# Side-chain swaps in a nanobody against a CDGSH iron-sulfur protein

The target is CDGSH iron-sulfur domain-containing protein 3, mitochondrial-like, from Eumetazoa.

Target sequence: MTSLLVKAVRQSRAQLPVIRVVRGFCSPLVAAKAPMQVELKADKKYSWCSCGRSKKQPFCDGSHKGSGMSPHRFRLEEEIPEAFLCCCKQTSTPPFCDGTHATEKVQSAEIGKPL

Starting nanobody, numbered sequentially along the chain: EVQVVESGGGLVQPGGSLRLSCAASGFGSRFRGLIIGWYRQAPGNQHERVAIIFGNGYAEYPDSVKGRFTISRDNAKNTGYLQMNSLKSEDTAVYYCATLLIYSGTDATRYWGQGTQVTVSS

All structures and binding effects described here are computed predictions, and none has been measured.

Trial 1. The swaps are T106->D + R110->L, both in the binder's CDR3. T106 grazes target H72, F74 and R75, while R110 hydrogen-bonds to the backbone of target E82. With both swaps, the complex is predicted to be far more stable than the starting one, and this variant becomes the baseline. D106 lies lightly against target H72 through R75, and L110 gives up the hydrogen bond and just reaches target P81. These faint contacts do not explain so large a gain, and neither swap can be credited alone.

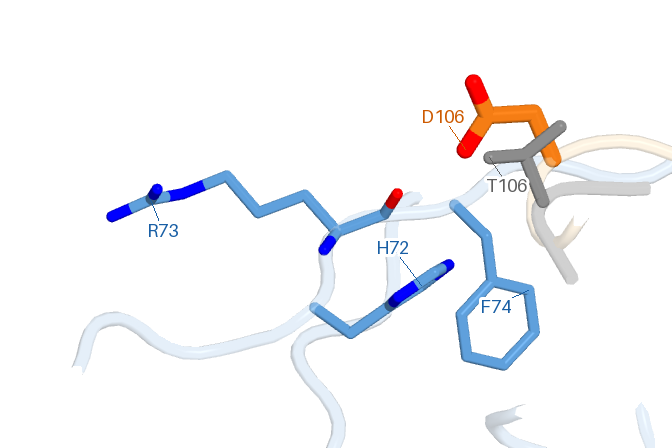
T106->D beside target H72, R73 and F74, with the old side chain in gray, the new one in orange and target residues in blue. These views use one predicted model apiece and draw its polar contacts as dashes; only those that persist from model to model count as bonds in the text.

Trial 2. F54->Y adds a hydroxyl to a CDR2 ring that rests against target F84, C97, D98 and G99. Predicted binding moves sharply downward, and the baseline keeps F54. The variant cannot be placed reliably on the target, so its contacts are unknown. A plausible inference is that this snug site has neither room nor a hydrogen-bond partner for the hydroxyl.

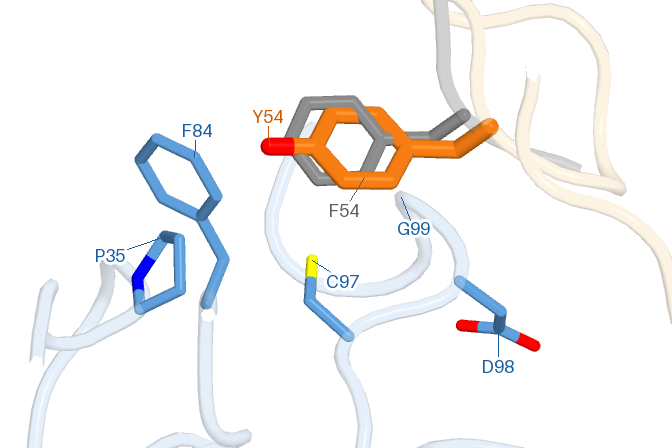
F54->Y with target P35, F84, C97, D98 and G99.

Trial 3. N56->F changes a CDR2 residue that makes a backbone-to-backbone hydrogen bond with target D98, lies against target G99 and hydrogen-bonds to that glycine's backbone. Against the baseline, the variant loses on predicted affinity and is dropped. F56 covers target D98, G99, T100 and T103, but both hydrogen bonds disappear, as does binder L100's contact with target I80. A wider nonpolar surface seems a poor substitute for polar pairing along this stretch of backbone.

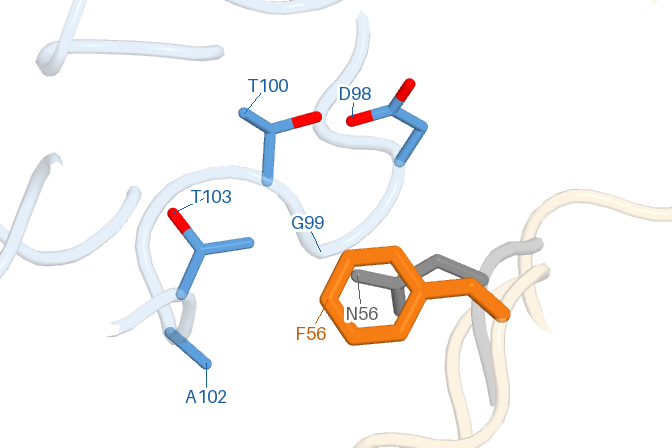
N56->F with target D98, G99, T100, A102 and T103.

Trial 4. F54->I + G105->W + D106->Q alters CDR2 and CDR3 together. F54 sits on target F84 and C97 through G99, G105 skims target H72, P94 and P95, and D106 skims target H72 through R75. The prediction flags a large fall in affinity, and no swap is kept. No dependable bound structure emerges. Losing the ring at position 54 is a reasonable suspect after trial 2, but the bulky tryptophan or the glutamine could also contribute.

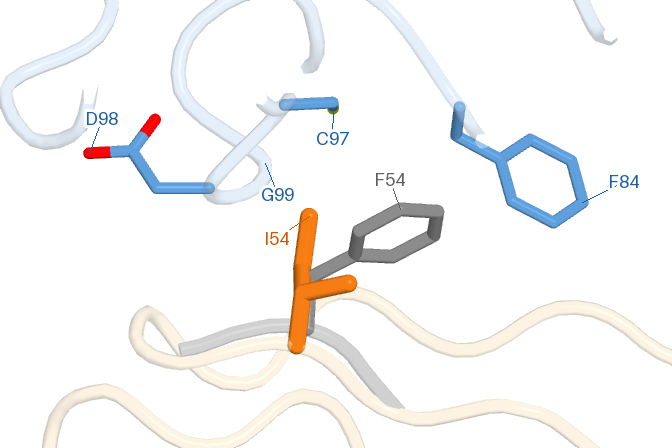
F54->I, with the variant laid onto the earlier design's pose, near target F84, C97, D98 and G99.

Trial 5. Here I102->L + T109->Y is examined in CDR3, where I102 leans on target F96 and T109 brushes target E78. Predicted binding is diminished, so the baseline stands. L102 contacts target T93 and F96, and Y109 both rests on and hydrogen-bonds to target E77. The interface looks richer, so the contacts do not account for the loss, and the two swaps cannot be separated.

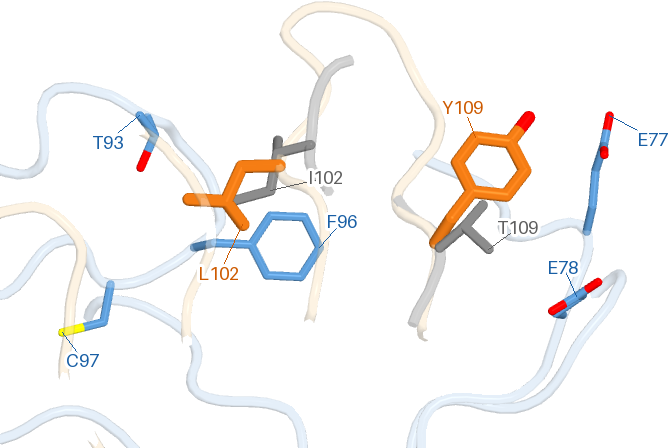
I102->L + T109->Y with target E77, E78, T93, F96 and C97.

Trial 6. Y58->F removes the hydroxyl from a CDR2 ring lying against H101 and A102 in a target helix. With this swap built in, the target is expected to find the binder a looser partner, and Y58 stays. F58 touches the same residues. The hydroxyl appears to matter, perhaps by suiting a partly exposed edge, although no lost hydrogen bond to the target explains the result.

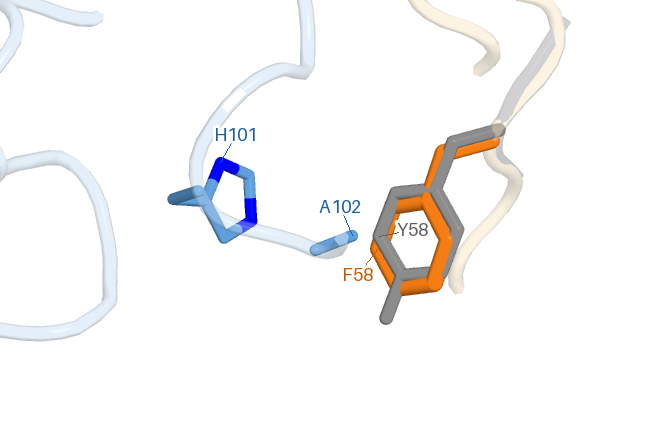
Y58->F, with the old binder laid onto the new pose, beside target H101 and A102.

Trial 7. G105->P replaces a CDR3 glycine in glancing contact with target H72, P94 and P95. Once the binder acquires the proline, the modelled complex is more stable, and the swap joins the baseline. P105 settles against target P95, and binder D106 gains a hydrogen bond to the backbone of target R75. Proline adds nonpolar surface and restricts the backbone, which may help seat this version of the loop.

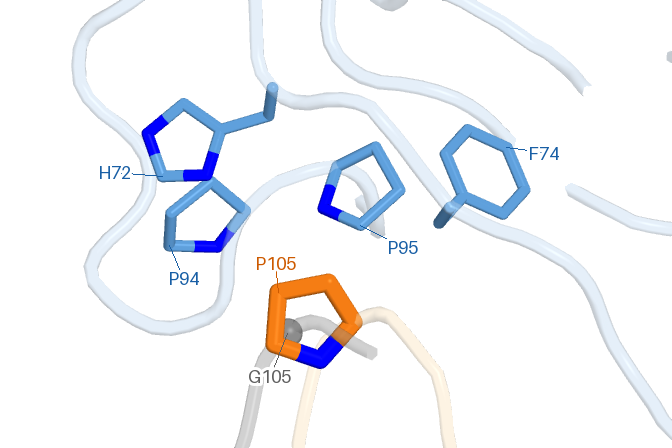
G105->P with target H72, F74, P94 and P95.

Trial 8. The swaps are G33->I + F54->Y + Y58->F. G33, in CDR1, only just reaches target T93, while F54 lies on target F84 and C97 through G99, and Y58 on target H101 and A102. The direction of computed binding is steeply downward, and the baseline is unchanged. There is no trustworthy arrangement of the complex to inspect. Each aromatic swap is unfavorable alone, so those two probably suffice to explain the loss.

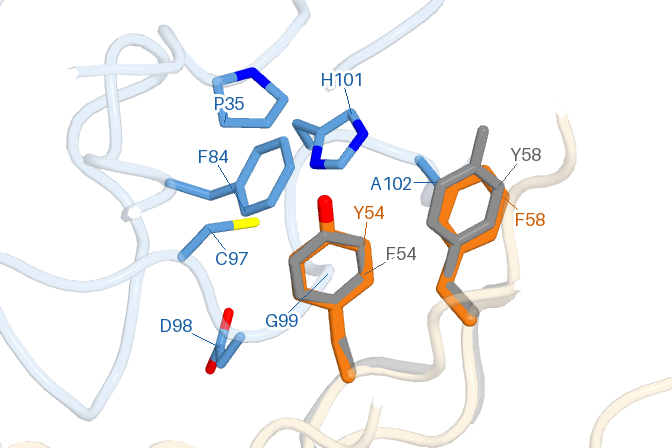
F54->Y + Y58->F, with the variant laid onto the earlier design's pose, near target P35, F84, C97 through G99, H101 and A102.

Trial 9. G33->I now comes alone, at the glycine that grazes target T93. The variant roughly ties with the baseline on predicted affinity and is not adopted. I33 makes no lasting target contact. Its neighbor, binder L34, gains contacts with target T93, F96 and D98, while binder L100 loses target I80. These shifts may cancel, and the tie supports attributing the loss in trial 8 to the aromatic swaps.

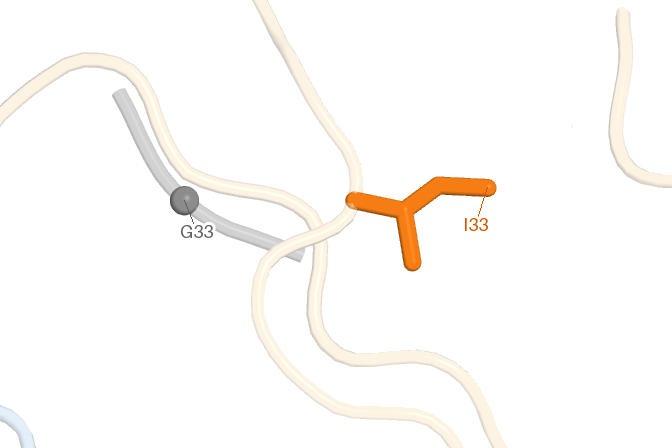
G33->I, with the old binder laid onto the new pose and no target residue close enough to draw.

Trial 10. F31->Y + I35->T + T109->R changes the margins of the interface. In CDR1, F31 has no consistent target contact and I35 brushes target C97, while T109 in CDR3 brushes target E78. Predicted affinity registers a rise, and all three swaps enter the baseline. Y31 stays out of steady contact, T35 still grazes target C97, and R109 just reaches target E77. Elsewhere, binder I102 gains contact with target T93, and binder P105 with target H72. The benefit may therefore be indirect, through the seating of CDR3, with no single swap identifiable as its source.

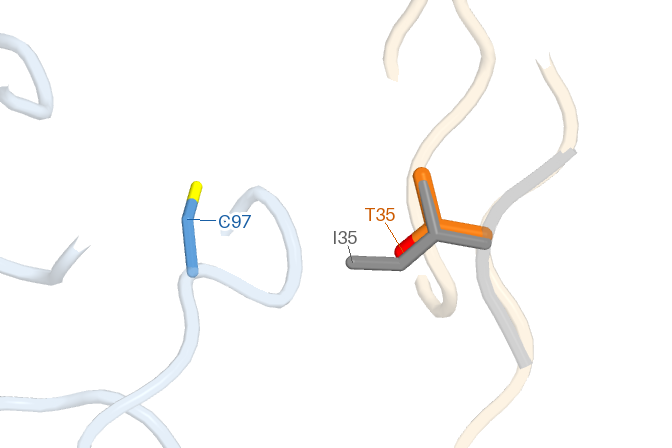
I35->T beside target C97.

Trial 11. Under examination is A108->W, which greatly enlarges a CDR3 side chain resting on target F96. Modelled binding is weakened, and A108 is retained. W108 reaches target F74, L76, I80 and F96. However, binder L100 loses target I80, and binder D106 loses both its contact with target F74 and its hydrogen bond to target R75. The tryptophan seems to win its contacts by crowding out its neighbors.

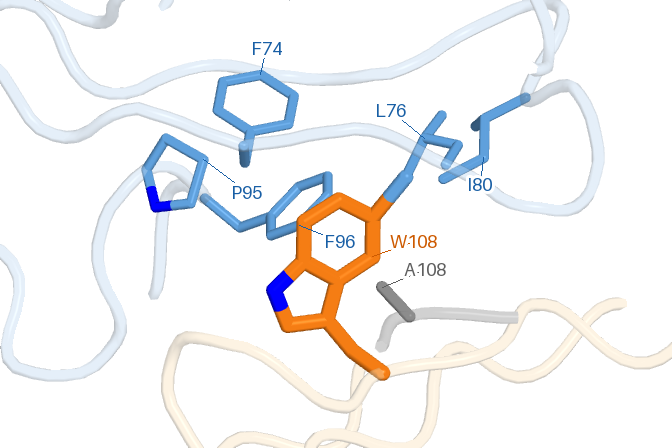
A108->W with target F74, L76, I80, P95 and F96.

Trial 12. The swaps are N56->R + L100->V + L110->Y. N56 hydrogen-bonds to the target backbone at D98 and G99, and in CDR3, L100 bridges target I80 and F96 while L110 skims target I80 and P81. The target is predicted to find this binder a far looser partner, so the set is discarded. R56 keeps the backbone bond to target D98 and reaches target T100, but loses the bond to G99. V100 holds only target I80, and Y110 presses on target I80 and P81. Binder I102 also loses target T93, and binder D106 its bond to target R75. The missing amide at 56 and the shorter side chain at 100 are plausible causes, though neither is isolated.

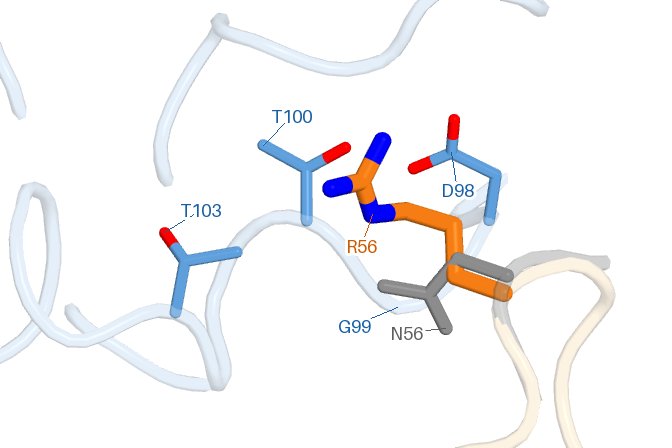
N56->R with target D98, G99, T100 and T103.

Trial 13. R30->T + P105->G + D106->T changes CDR1 and restores two starting residues in CDR3. R30 has no regular target contact, P105 rests on target H72, and D106 lies against target F74 while bonding to the backbone of target R75. With these swaps, the complex is expected to be about as stable as before, and the baseline is kept. T30 remains off the interface, G105 only grazes target H72, and T106 keeps target F74 without the hydrogen bond. Binder R109 gains a salt bridge to target E77, and binder L110 contacts target I80. These gains may offset the losses, suggesting that the proline's value depends on its surroundings.

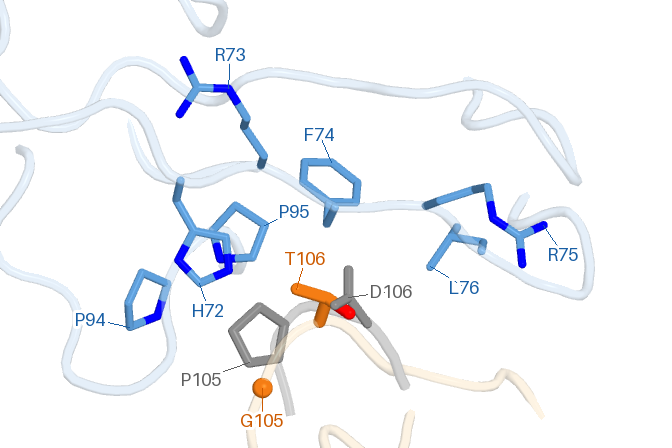
P105->G + D106->T with target H72 through L76, P94 and P95.

Trial 14. D106->G removes the side chain from the residue that contacts target F74 and bonds to the backbone of target R75. Predicted binding shows no clear movement either way, and D106 stays. G106 only skims target F74, R75 and L76, while binder R109 again forms a salt bridge with target E77. The aspartate appears dispensable here, possibly because that bridge compensates.

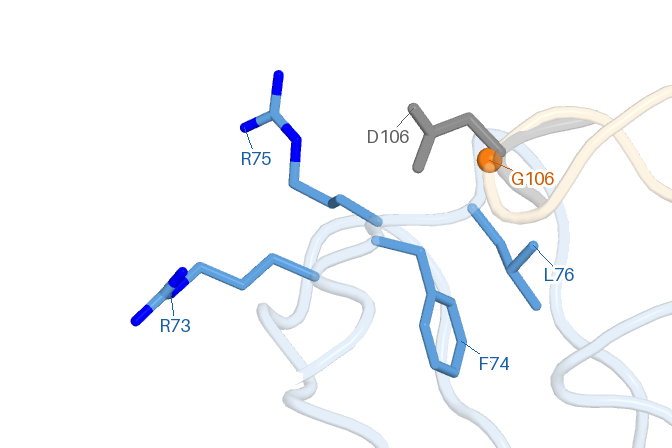
D106->G with target R73, F74, R75 and L76.

Trial 15. Y58->I puts a branched aliphatic side chain in place of the ring on target H101 and A102. Compared with the baseline, the variant loses on computed affinity and is set aside. I58 touches only target A102. Target H101 instead contacts binder F54 and hydrogen-bonds to binder E60, while binder L100 loses target F96. Together with trial 6, this suggests that the helix is best matched by the whole tyrosine, ring and hydroxyl alike.

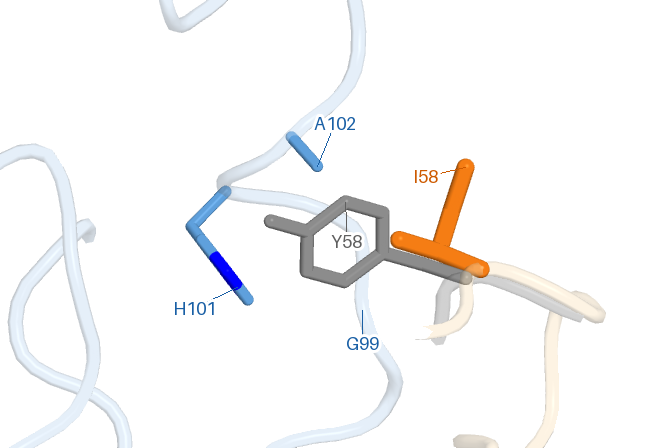
Y58->I with target G99, H101 and A102.

Trial 16. The swaps are I52->R + Y58->G + I102->P. I52, in CDR2, sits against target F84, Y58 against target H101 and A102, and I102 against target T93 and F96. Predicted affinity comes out far lower, and none is carried forward. The binder's placement is too uncertain to read contacts from. A charge beside a nonpolar ring, the removal of the tyrosine and a proline constraining CDR3 could each be costly, but their shares are unknown.

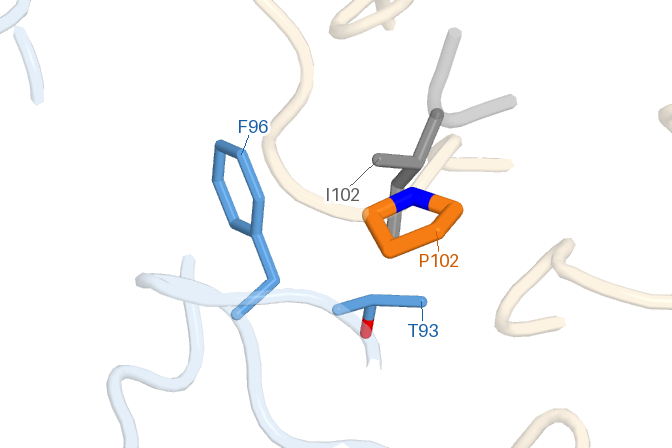
I102->P, with the variant laid onto the earlier design's pose, near target T93 and F96.

Trial 17. This trial examines T35->I + D106->R. T35 brushes target C97, and D106 contacts target F74 and bonds to the backbone of target R75. Expected binding is reduced, and the baseline holds. I35 still grazes target C97, but R106 has no steady target contact. Binder P105 gains target F74 and P95, and binder R109 gains target E78, whereas binder N56 loses its backbone bond to target D98 and binder L100 loses target F96. Repulsion between the new arginine and target R73 and R75 may shift the binder, although the reversal at position 35 could also matter.

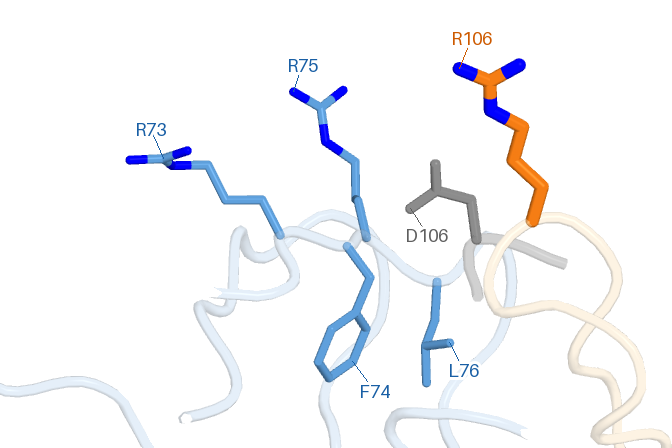
D106->R with target R73, F74, R75 and L76.

The best design overall is the baseline set in trial 10, carrying F31->Y + I35->T + G105->P + T106->D + T109->R + R110->L. It is predicted to bind far better than the starting nanobody, and its interface is modelled with confidence.

Final sequence: EVQVVESGGGLVQPGGSLRLSCAASGFGSRYRGLTIGWYRQAPGNQHERVAIIFGNGYAEYPDSVKGRFTISRDNAKNTGYLQMNSLKSEDTAVYYCATLLIYSPDDARLYWGQGTQVTVSS

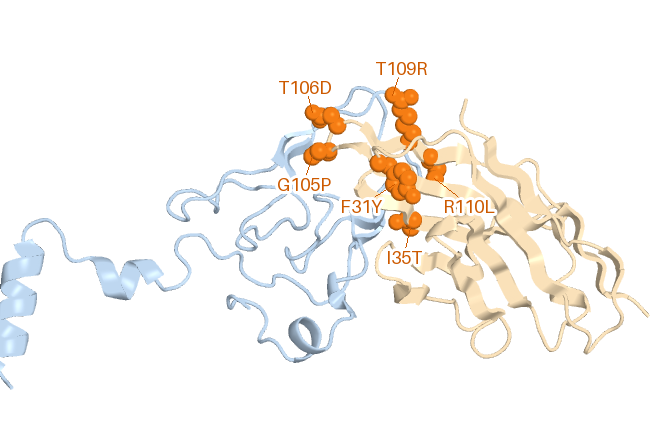
The whole final complex, with the target in pale blue, the binder in pale orange and side chains that differ from the start as orange spheres.

The predictions favor a binder that preserves its CDR2 face. That means phenylalanine at 54 against target F84 and C97 through G99, asparagine at 56 pairing with the target backbone at D98 and G99, and tyrosine at 58 on target H101 and A102. Nonpolar I52 in the binder also covers target F84. Framework residues Y39 and R49 hold target E82 by a hydrogen bond and a salt bridge, though no trial tests them.

In CDR3, the favored design surrounds target F96 with aliphatic L100 and I102 and a small A108. The predicted gains come from around this core: proline at 105, aspartate at 106 together with leucine at 110, and the combination of Y31, T35 and R109. Positions 105 and 106 have some latitude, since variants that lose their contacts but pair binder R109 with target E77 fare about equally well.

The predictions argue against adding a hydroxyl at binder position 54, replacing the tyrosine at 58, trading the hydrogen bonds at 56 for bulk, or crowding position 108, and less certainly against a positive charge at 106. They favor adjustments at the rim that leave the core contacts intact over larger side chains that touch more of the target at the core's expense.